# Swapping residues in a nanobody against an HPt domain

The target is an HPt domain-containing protein from Bacteria candidate phyla.

Target sequence: MDYDLSSLEELFGKDSDDFKDILKSFIVDYDQRYPLLEKAVKERDFEQISKLAHAFKSVVGNFNLQELIEISKKIEYFGKNRILNDEESTLDALFIQFSEKIKDFRKYIENRYDLK

Starting nanobody, numbered sequentially along the chain: QVKLQESGGGLVQPGGSLRLSCASSVPISSFTPFGWYRQAPGKQRELVAGIRKDGSTVYADSVKGRFTISRDDAKNTVFLQMNSLTTEDTAVYYCNAGEFSRGKFSQYWGQGTQVTVSS

Structure prediction before any mutation:
């Protein structure tokens, strides 16, 4: 759980309404897209897996979440190439890692910035 | 489509100065915040200077008093004036613009410009 939001905090102002709005927009995006990605993975809907992983890669990239960026890239790759596994991982294992880390980040920003 | 283009990098001696420019394809009043980042070899990208919607600025401790961020709305350009340069300032410098629109935050990055401070 190594989240480094210090550059964004400095740039926007840690307690600014603008910064809180950006964090809230992540939560809204997460709430809308996470269930769709979960469904797509369960159903092996590779087109939706690719599209949704690509969207998540951009969203987590805005927060420099390097682990989540890399996991999102791998899920997108599996979706684009219609792969369930390779020598290093499986789609299901990648999604479990993604799920755990993105839920942790969502909880982290809610608590740290009091976004309830 | 938003495009950011950096210029003004190059090779300079210690103690010298450079002025970086970031030209935007759209009015710079559309963005908040606007920032300069740098990445030295083997290091993480770091915020160097930023200018917020209200006109306030922020600087990394390592550059305070030496660097100045500014904007020229008529030229659609943001500048970074870099004075009293040291070898520790050697890095690729990136222009960054943030945009919050329709409930969505987006960032745009330039390609980077190399600054090398060497004797």
């Amino acid at each position: 759980m190594d989240y480094d939001l210090s550059s964004l905090e400095e740039l926007f102002g840690k307690d600014s309404d603008d910064f809180k709005d950006i964090l809230k927009s992540f939560i809204v995006d997460y709430d809308q897209r996470y269930p769709l990605l979960e469904k797509a993975v369960k159903e092996r809907d590779f087109e939706q897996i690719s599209k949704l992983a690509h969207a998540f890669k951009s969203v987590v990239g805005n927060f420099n979440l390097q682990e989540l960026i890399e996991i999102s890239k791998k899920i997108e790759y599996f979706g684009k190439n219609r792969i369930l596994n390779d020598e290093e991982s499986t789609l299901d294992a990648l999604f479990i890692q993604f799920s755990e880390k993105i839920k942790d980040f969502r909880k982290y920003i809610e608590n740290r910035y009091d976004l309830k | 489509q938003v495009k950011l283009q950096e210029s003004g990098g190059g090779l300079v001696q210690p103690g010298g100065s450079l002025r970086l420019s970031c030209a935007s394809s759209v009015p710079i009043s559309s963005f908040t915040p606007f920032g300069w980042y740098r990445q030295a070899p083997g290091k993480q990208r770091e915020l160097v200077a930023g200018i917020r919607k209200d006109g306030s600025t922020v600087y990394a401790d390592s550059v305070k008093g030496r660097f100045t961020i500014s904007r020229d709305d008529a030229k659609n350009t943001v500048f970074l004036q870099m004075n009293s340069l040291t070898t520790e300032d050697t890095a690729v410098y990136y222009c960054n613009a943030g945009e919050f629109s329709r409930g969505k935050f987006s960032q745009y990055w330039g390609q980077g410009t190399q600054v090398t401070v060497s004797s």

All structures and outcomes here were predicted by computation, not measured.

## Step 1

The first swap was Gly103 to His in the binder's CDR3, where the glycine only grazed target Ser25. The calculation had no real preference, and the starting design remained the running best. Histidine made the same glancing contact, which suggested a position at the rim of the interface.

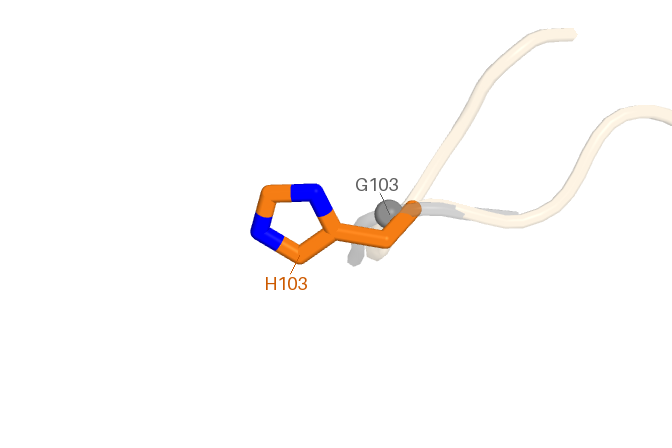
Gly103 to His, with old side chains gray, new ones orange and target residues blue, though none is near enough to be drawn here. Only one of the repeated predictions is pictured each time, with dashes for its possible hydrogen bonds; only those that persist from model to model count as bonds in the text.

## Step 2

Pro33 to Tyr, Asn96 to Phe and Gly103 to Thr came together. Pro33, in CDR1, had rested on target Leu11 and Phe12, while the other two brushed target Leu11 and Ser25, respectively. The calculation strongly disfavored the variant and found no reliable placement for it. Two new rings may have crowded target Leu11, but no swap could be singled out.

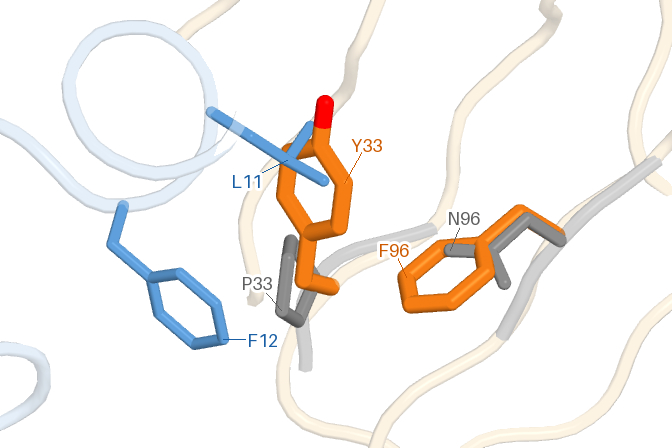
Pro33 to Tyr and Asn96 to Phe, overlaid on the earlier pose beside target Leu11 and Phe12.

## Step 3

Next came Pro33 to Val, Gly50 to Tyr and Arg52 to Tyr. In CDR2, Gly50 just reached target Leu11. Arg52 hydrogen-bonded to the backbone of target Glu10 and Leu11 and, like Pro33, lay against Leu11 and Phe12. By the model, this variant was much less likely to bind. Its pose was too uncertain to show which swap was responsible.

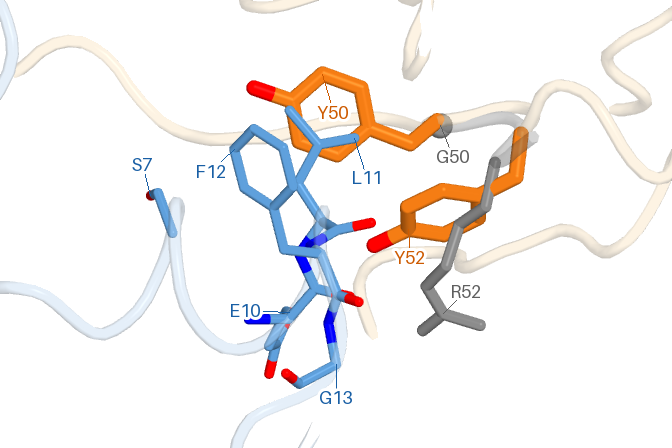
Arg52 to Tyr and Gly50 to Tyr, overlaid on the earlier pose near target Ser7 and Glu10 through Gly13.

## Step 4

This step combined Phe34 to Val, Arg52 to Trp and Gln107 to Ser. Phe34 had skimmed target Leu11, while Arg52 bonded to the target backbone at Glu10 and Leu11, and Gln107 did so at Asn62. The set was heavily disfavored by the calculation. No dependable pose emerged, perhaps because hydrogen bonds at two sites were disturbed at once.

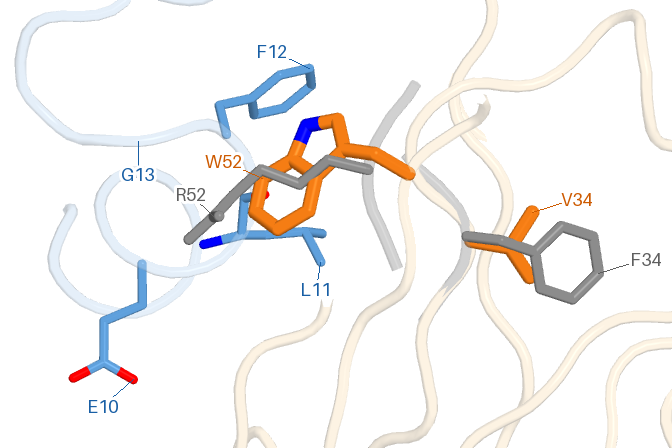
Arg52 to Trp and Phe34 to Val, overlaid on the earlier pose with target Glu10 through Gly13.

## Step 5

Pro33 to Arg, alone, replaced the small ring sitting on target Leu11 and Phe12. Binding became far less likely, by the model, and the complex could not be placed with confidence. A long, charged side chain probably suited those two hydrophobic residues poorly.

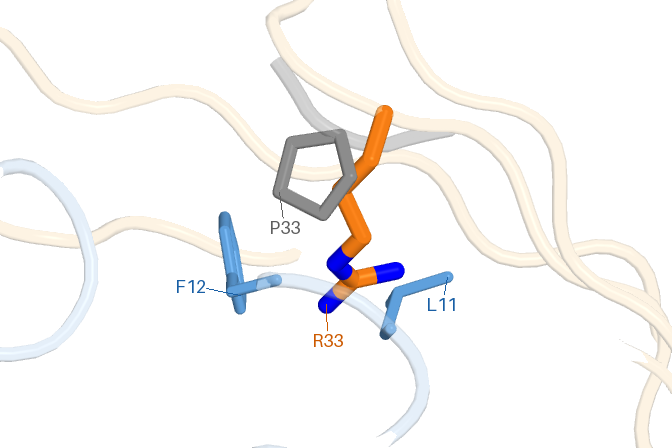
Pro33 to Arg beside target Leu11 and Phe12.

## Step 6

Gly103 to Asn returned to the position that grazed target Ser25. The calculation was essentially indifferent, so the running best stood. Like histidine, asparagine scarcely reached the serine, as would be expected of a peripheral site.

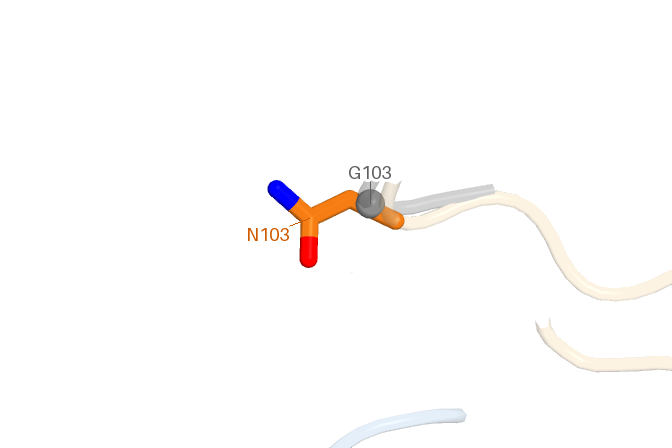
Gly103 to Asn, with no target residue close enough to draw.

## Step 7

Phe105 to Gln altered a CDR3 residue that packed against target Phe12, Ile22 and Asn62 and made a backbone hydrogen bond with Asn62. The calculation strongly disfavored it. There was no trustworthy pose to inspect, but glutamine offers the same backbone, so losing a nonpolar side chain seemed the likelier cause.

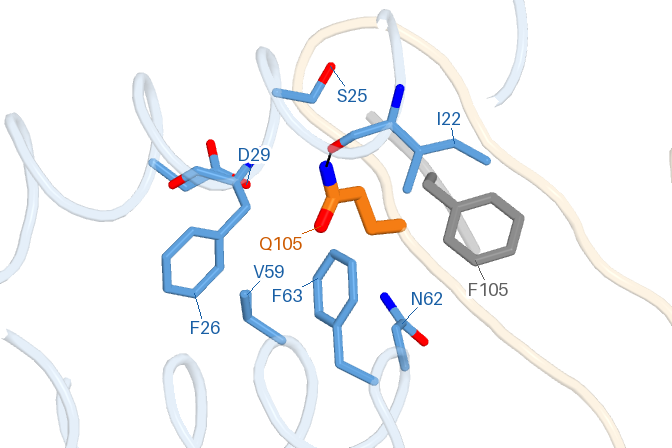
Phe105 to Gln among target residues including Ile22, Phe26, Asn62 and Phe63.

## Step 8

The swaps were Gly50 to Arg, Arg52 to Gln and Lys104 to Phe. Gly50 had lightly touched target Leu11, Arg52 had held the target backbone at Glu10 and Leu11, and Lys104 had sat near the like charge of target Arg33. The model rated the variant much less likely to bind and gave no credible pose. Any relief of charge repulsion was apparently outweighed, though by what remained unclear.

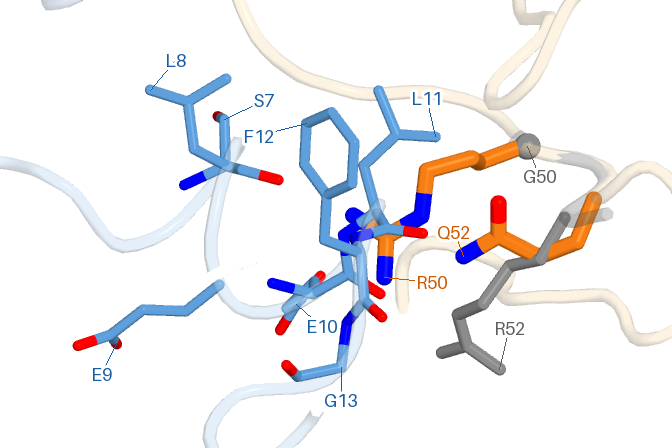
Arg52 to Gln and Gly50 to Arg, overlaid on the earlier pose along target Ser7 through Gly13.

## Step 9

Gln107 to Asp changed the side chain that hydrogen-bonded to the backbone of target Asn62. It was sharply disfavored by the calculation, leaving the pose unresolved. Aspartate is shorter, negatively charged and unable to donate a hydrogen bond, any of which could have mattered.

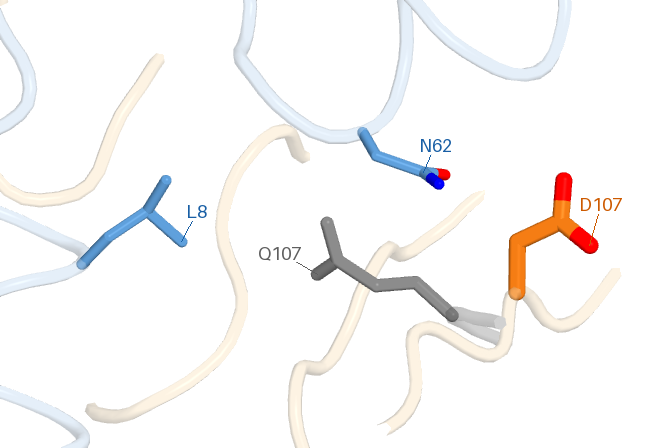
Gln107 to Asp near target Leu8 and Asn62.

## Step 10

Pro33 to Val was now tried alone, at the contact with target Leu11 and Phe12. The calculation favored it, and it became the running best. Valine kept both contacts, and binder Thr32 also settled against target Phe12. A compact hydrophobe seemed to fit where arginine had not, and removing proline may have let the loop adjust. In hindsight, this pointed to the tyrosines as the trouble in step 3.

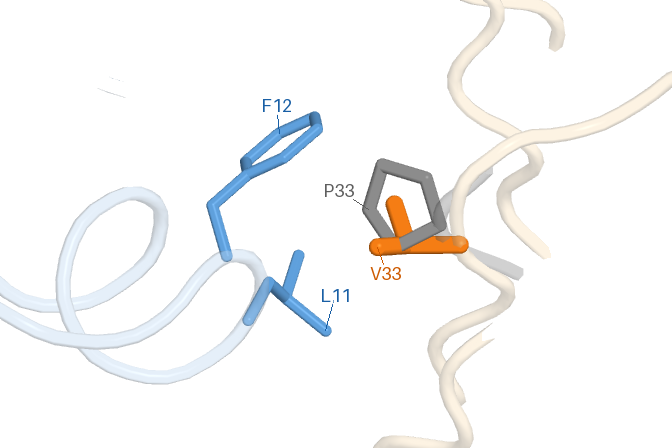
Pro33 to Val beside target Leu11 and Phe12.

## Step 11

With Val33 in place, the swaps were Thr32 to Asn, Val58 to Phe and Gly98 to Leu. Thr32 had leaned on target Phe12 and Val58 on target Glu10, while Gly98 had no consistent partner. By the model, the result was more likely to bind, and all three were carried forward.

Asn32 and Phe58 kept their predecessors' partners, and Leu98 added packing against target Leu11 and Phe12. Binder Phe105 also reached target Phe63. Fuller burial of the hydrophobic pair was a plausible reason, although the leucine was never tested alone.

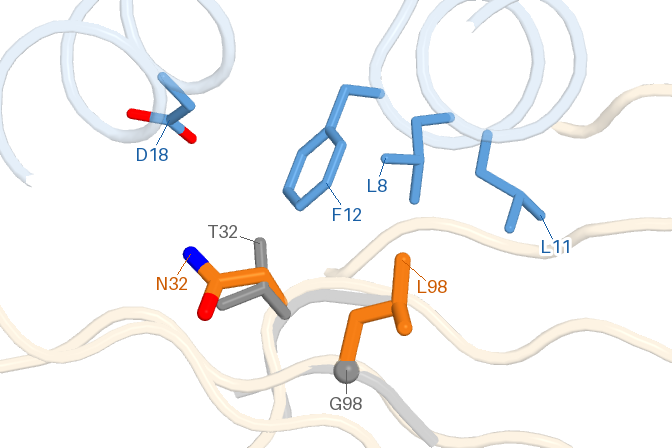
Thr32 to Asn and Gly98 to Leu with target Leu8, Leu11, Phe12 and Asp18.

## Step 12

Gly50 to Val, Arg52 to Phe and Phe105 to Trp followed. Gly50 still brushed target Leu11, Arg52 bonded to the adjoining backbone, and Phe105 nestled among target Leu8, Phe12, Ile22, Asn62 and Phe63. The calculation strongly disfavored the combination and could not dock it convincingly. Added bulk, lost hydrogen bonds or both may have been responsible.

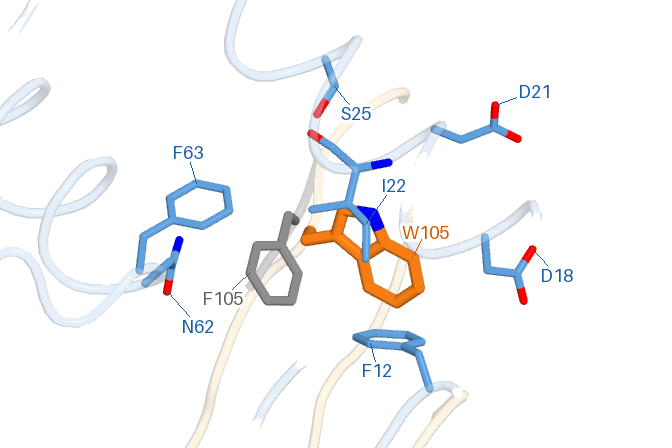
Phe105 to Trp, overlaid on the earlier pose near target residues including Phe12, Ile22, Asn62 and Phe63.

## Step 13

Here the swaps were Phe34 to Trp, Arg52 to Lys and Gly103 to Arg. Phe34 and Gly103 had made only marginal contacts, whereas Arg52 bonded to the target backbone and lay on target Phe12. The variant was about as likely to bind, by the model, and was not kept.

Lys52 stayed on target Phe12 without the hydrogen bonds, Trp34 found no steady partner, and Arg103 grazed target Ser25 and Val28. Binder Phe100 and Arg102 gained packing while Asn32, Tyr37 and Leu98 lost some, so the effects may have cancelled.

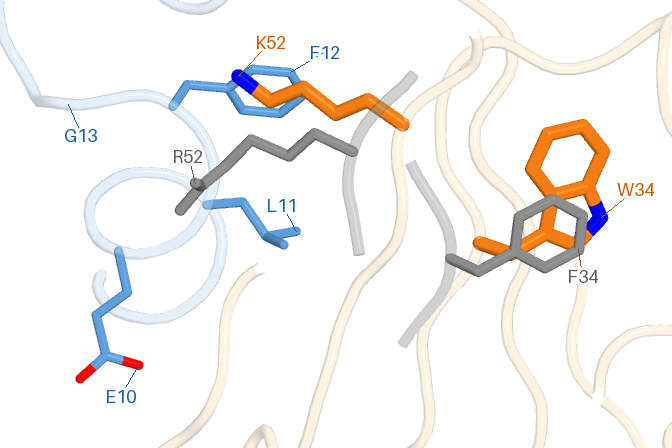
Arg52 to Lys and Phe34 to Trp with target Glu10 through Gly13.

## Step 14

Arg52 to His came with Phe100 to Tyr and Ser106 to Leu. Arg52 had bonded to the backbone of target Glu10 and Leu11, Phe100 had covered target Asp21, Ile22 and Ser25, and Ser106 had skimmed target Asn62. The calculation disfavored this set.

His52 kept the bond to target Leu11 but not to Glu10, and binder Asn32 left target Phe12. Tyr100 packed against target Phe12, Asp18 and Ile22, hydrogen-bonding to Asp18, while Leu106 stayed marginal. The new bond seemingly did not repay the losses.

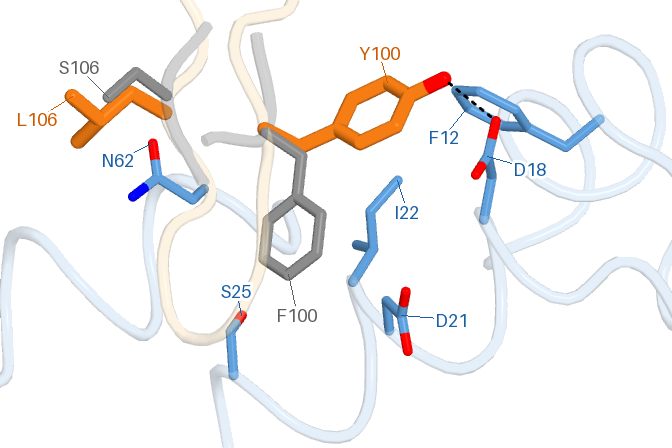
Phe100 to Tyr and Ser106 to Leu with target Phe12, Asp18, Asp21, Ile22, Ser25 and Asn62.

## Step 15

Phe100 to Gly removed the ring lying across the target helix at Asp21, Ile22 and Ser25. By the model, binding became less likely. Glycine hardly reached target Ile22, and a new hydrogen bond from binder Asn32 to target Asp18 apparently could not replace the missing packing.

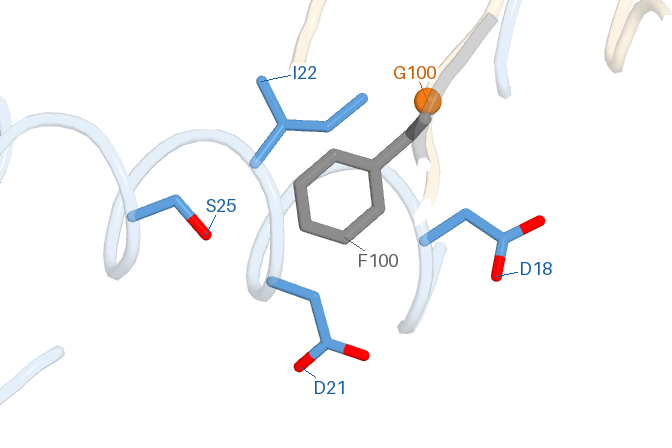
Phe100 to Gly facing target Asp18, Asp21, Ile22 and Ser25.

## Step 16

Phe105 to Leu revisited the residue surrounded by target Leu8, Phe12, Ile22, Asn62 and Phe63. Favored by the calculation, it joined the running best.

Leucine packed only against target Phe12 and Asn62, keeping the backbone hydrogen bond. Binder Asn32 gained a bond to target Asp18, and Arg52 gained one to the backbone of target Phe12. In the framework, Leu47 traded target Ser7 for Glu10, and Tyr37 lost its packing. A smaller side chain that, unlike glutamine, stayed nonpolar may have let the loops seat better.

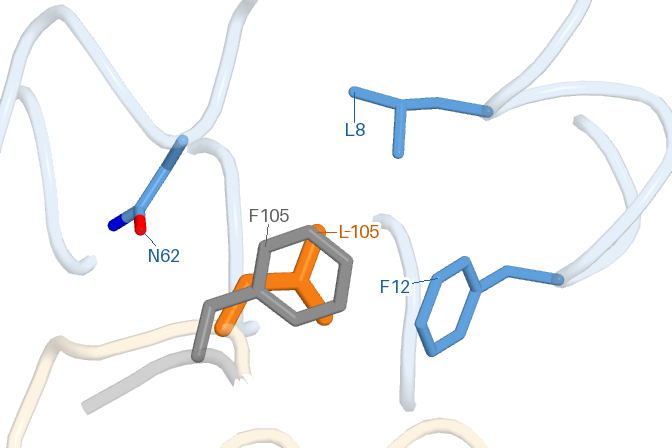
Phe105 to Leu, with the old binder overlaid on the new pose beside target Leu8, Phe12 and Asn62.

## Step 17

Phe100 to Arg replaced a ring that now rested on target Ile22 and Ser25. The model judged the variant far less likely to bind. Arg100 formed a salt bridge with target Asp21 and still touched Ile22, but binder Asn32 lost its hold on target Phe12 and Asp18, and the framework contacts rearranged. The cost of desolvating the charges may have contributed, though the contacts did not fully explain so large a drop.

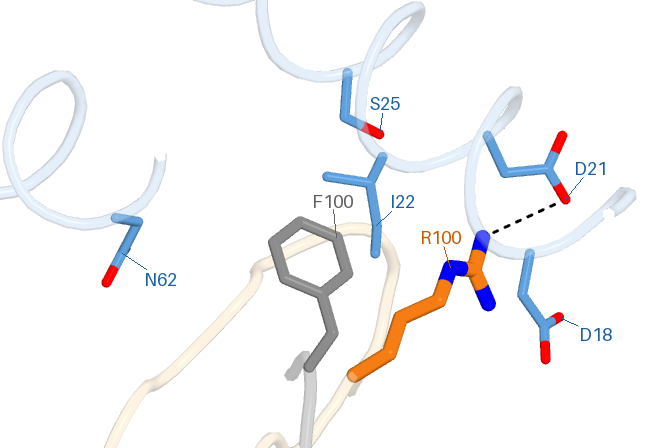
Phe100 to Arg with target Asp18, Asp21, Ile22, Ser25 and Asn62.

## Step 18

Val33 to Arg, Arg52 to Lys and Leu98 to Trp were made together. Val33 and Leu98 had both packed against target Leu11 and Phe12, and Arg52 had bonded to the target backbone from Glu10 to Phe12. The calculation heavily disfavored the result.

The pose shifted. Binder Arg33 bonded to the backbone of target Leu11 and Phe12 and formed a salt bridge with Asp18, while Trp98 spread onto target Leu8 and Asn62. However, Lys52 was left almost out of contact, Asn32 lost both partners and Phe58 left target Leu11. The larger residues probably gained their contacts by displacing a better arrangement.

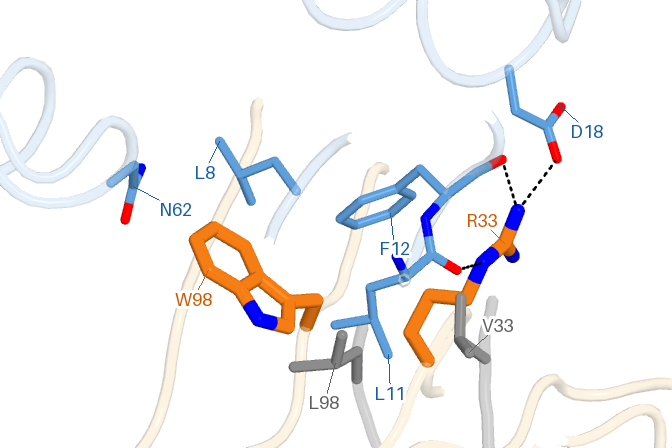
Val33 to Arg and Leu98 to Trp with target Leu8, Leu11, Phe12, Asp18 and Asn62.

## What the predictions favor

The best design overall came from step 16 and was, by the model, far more likely to bind than the start. It carried Thr32 to Asn, Pro33 to Val, Val58 to Phe, Gly98 to Leu and Phe105 to Leu, and its interface was predicted with confidence.

Final sequence: QVKLQESGGGLVQPGGSLRLSCASSVPISSFNVFGWYRQAPGKQRELVAGIRKDGSTFYADSVKGRFTISRDDAKNTVFLQMNSLTTEDTAVYYCNALEFSRGKLSQYWGQGTQVTVSS

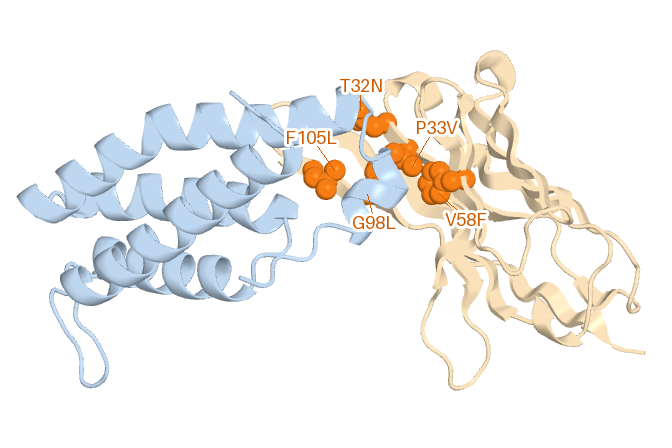
The final complex, with the target pale blue, the binder pale orange and side chains that differ from the start as orange spheres.

The predictions favored surrounding target Leu11 and Phe12 with modestly sized hydrophobes: binder Val33, Leu98 and Leu105, flanked by Leu47 and Phe58 over target Glu10 and Leu11. Single swaps supported Val33 and Leu105, whereas Asn32, Phe58 and Leu98 were favored only as a group. Against target Ile22 and Ser25, Phe100 was preferred to glycine or arginine.

Hydrogen bonds bordered this core, running from Arg52 to the target backbone at Glu10 through Phe12, from Asn32 to target Asp18, and from the backbone of Gly103 and Leu105 to target Asn62. Arginine was the safest choice at 52, although lysine was tolerated in one combination, and position 103 accepted several side chains in earlier designs.

The swaps to avoid, by the model, were arginine at 33 or 100, even where it made a salt bridge, along with glycine at 100, glutamine at 105 and aspartate at 107. Replacing Gly50 or putting an aromatic ring at 52 also looked risky, but that evidence came only from combined swaps.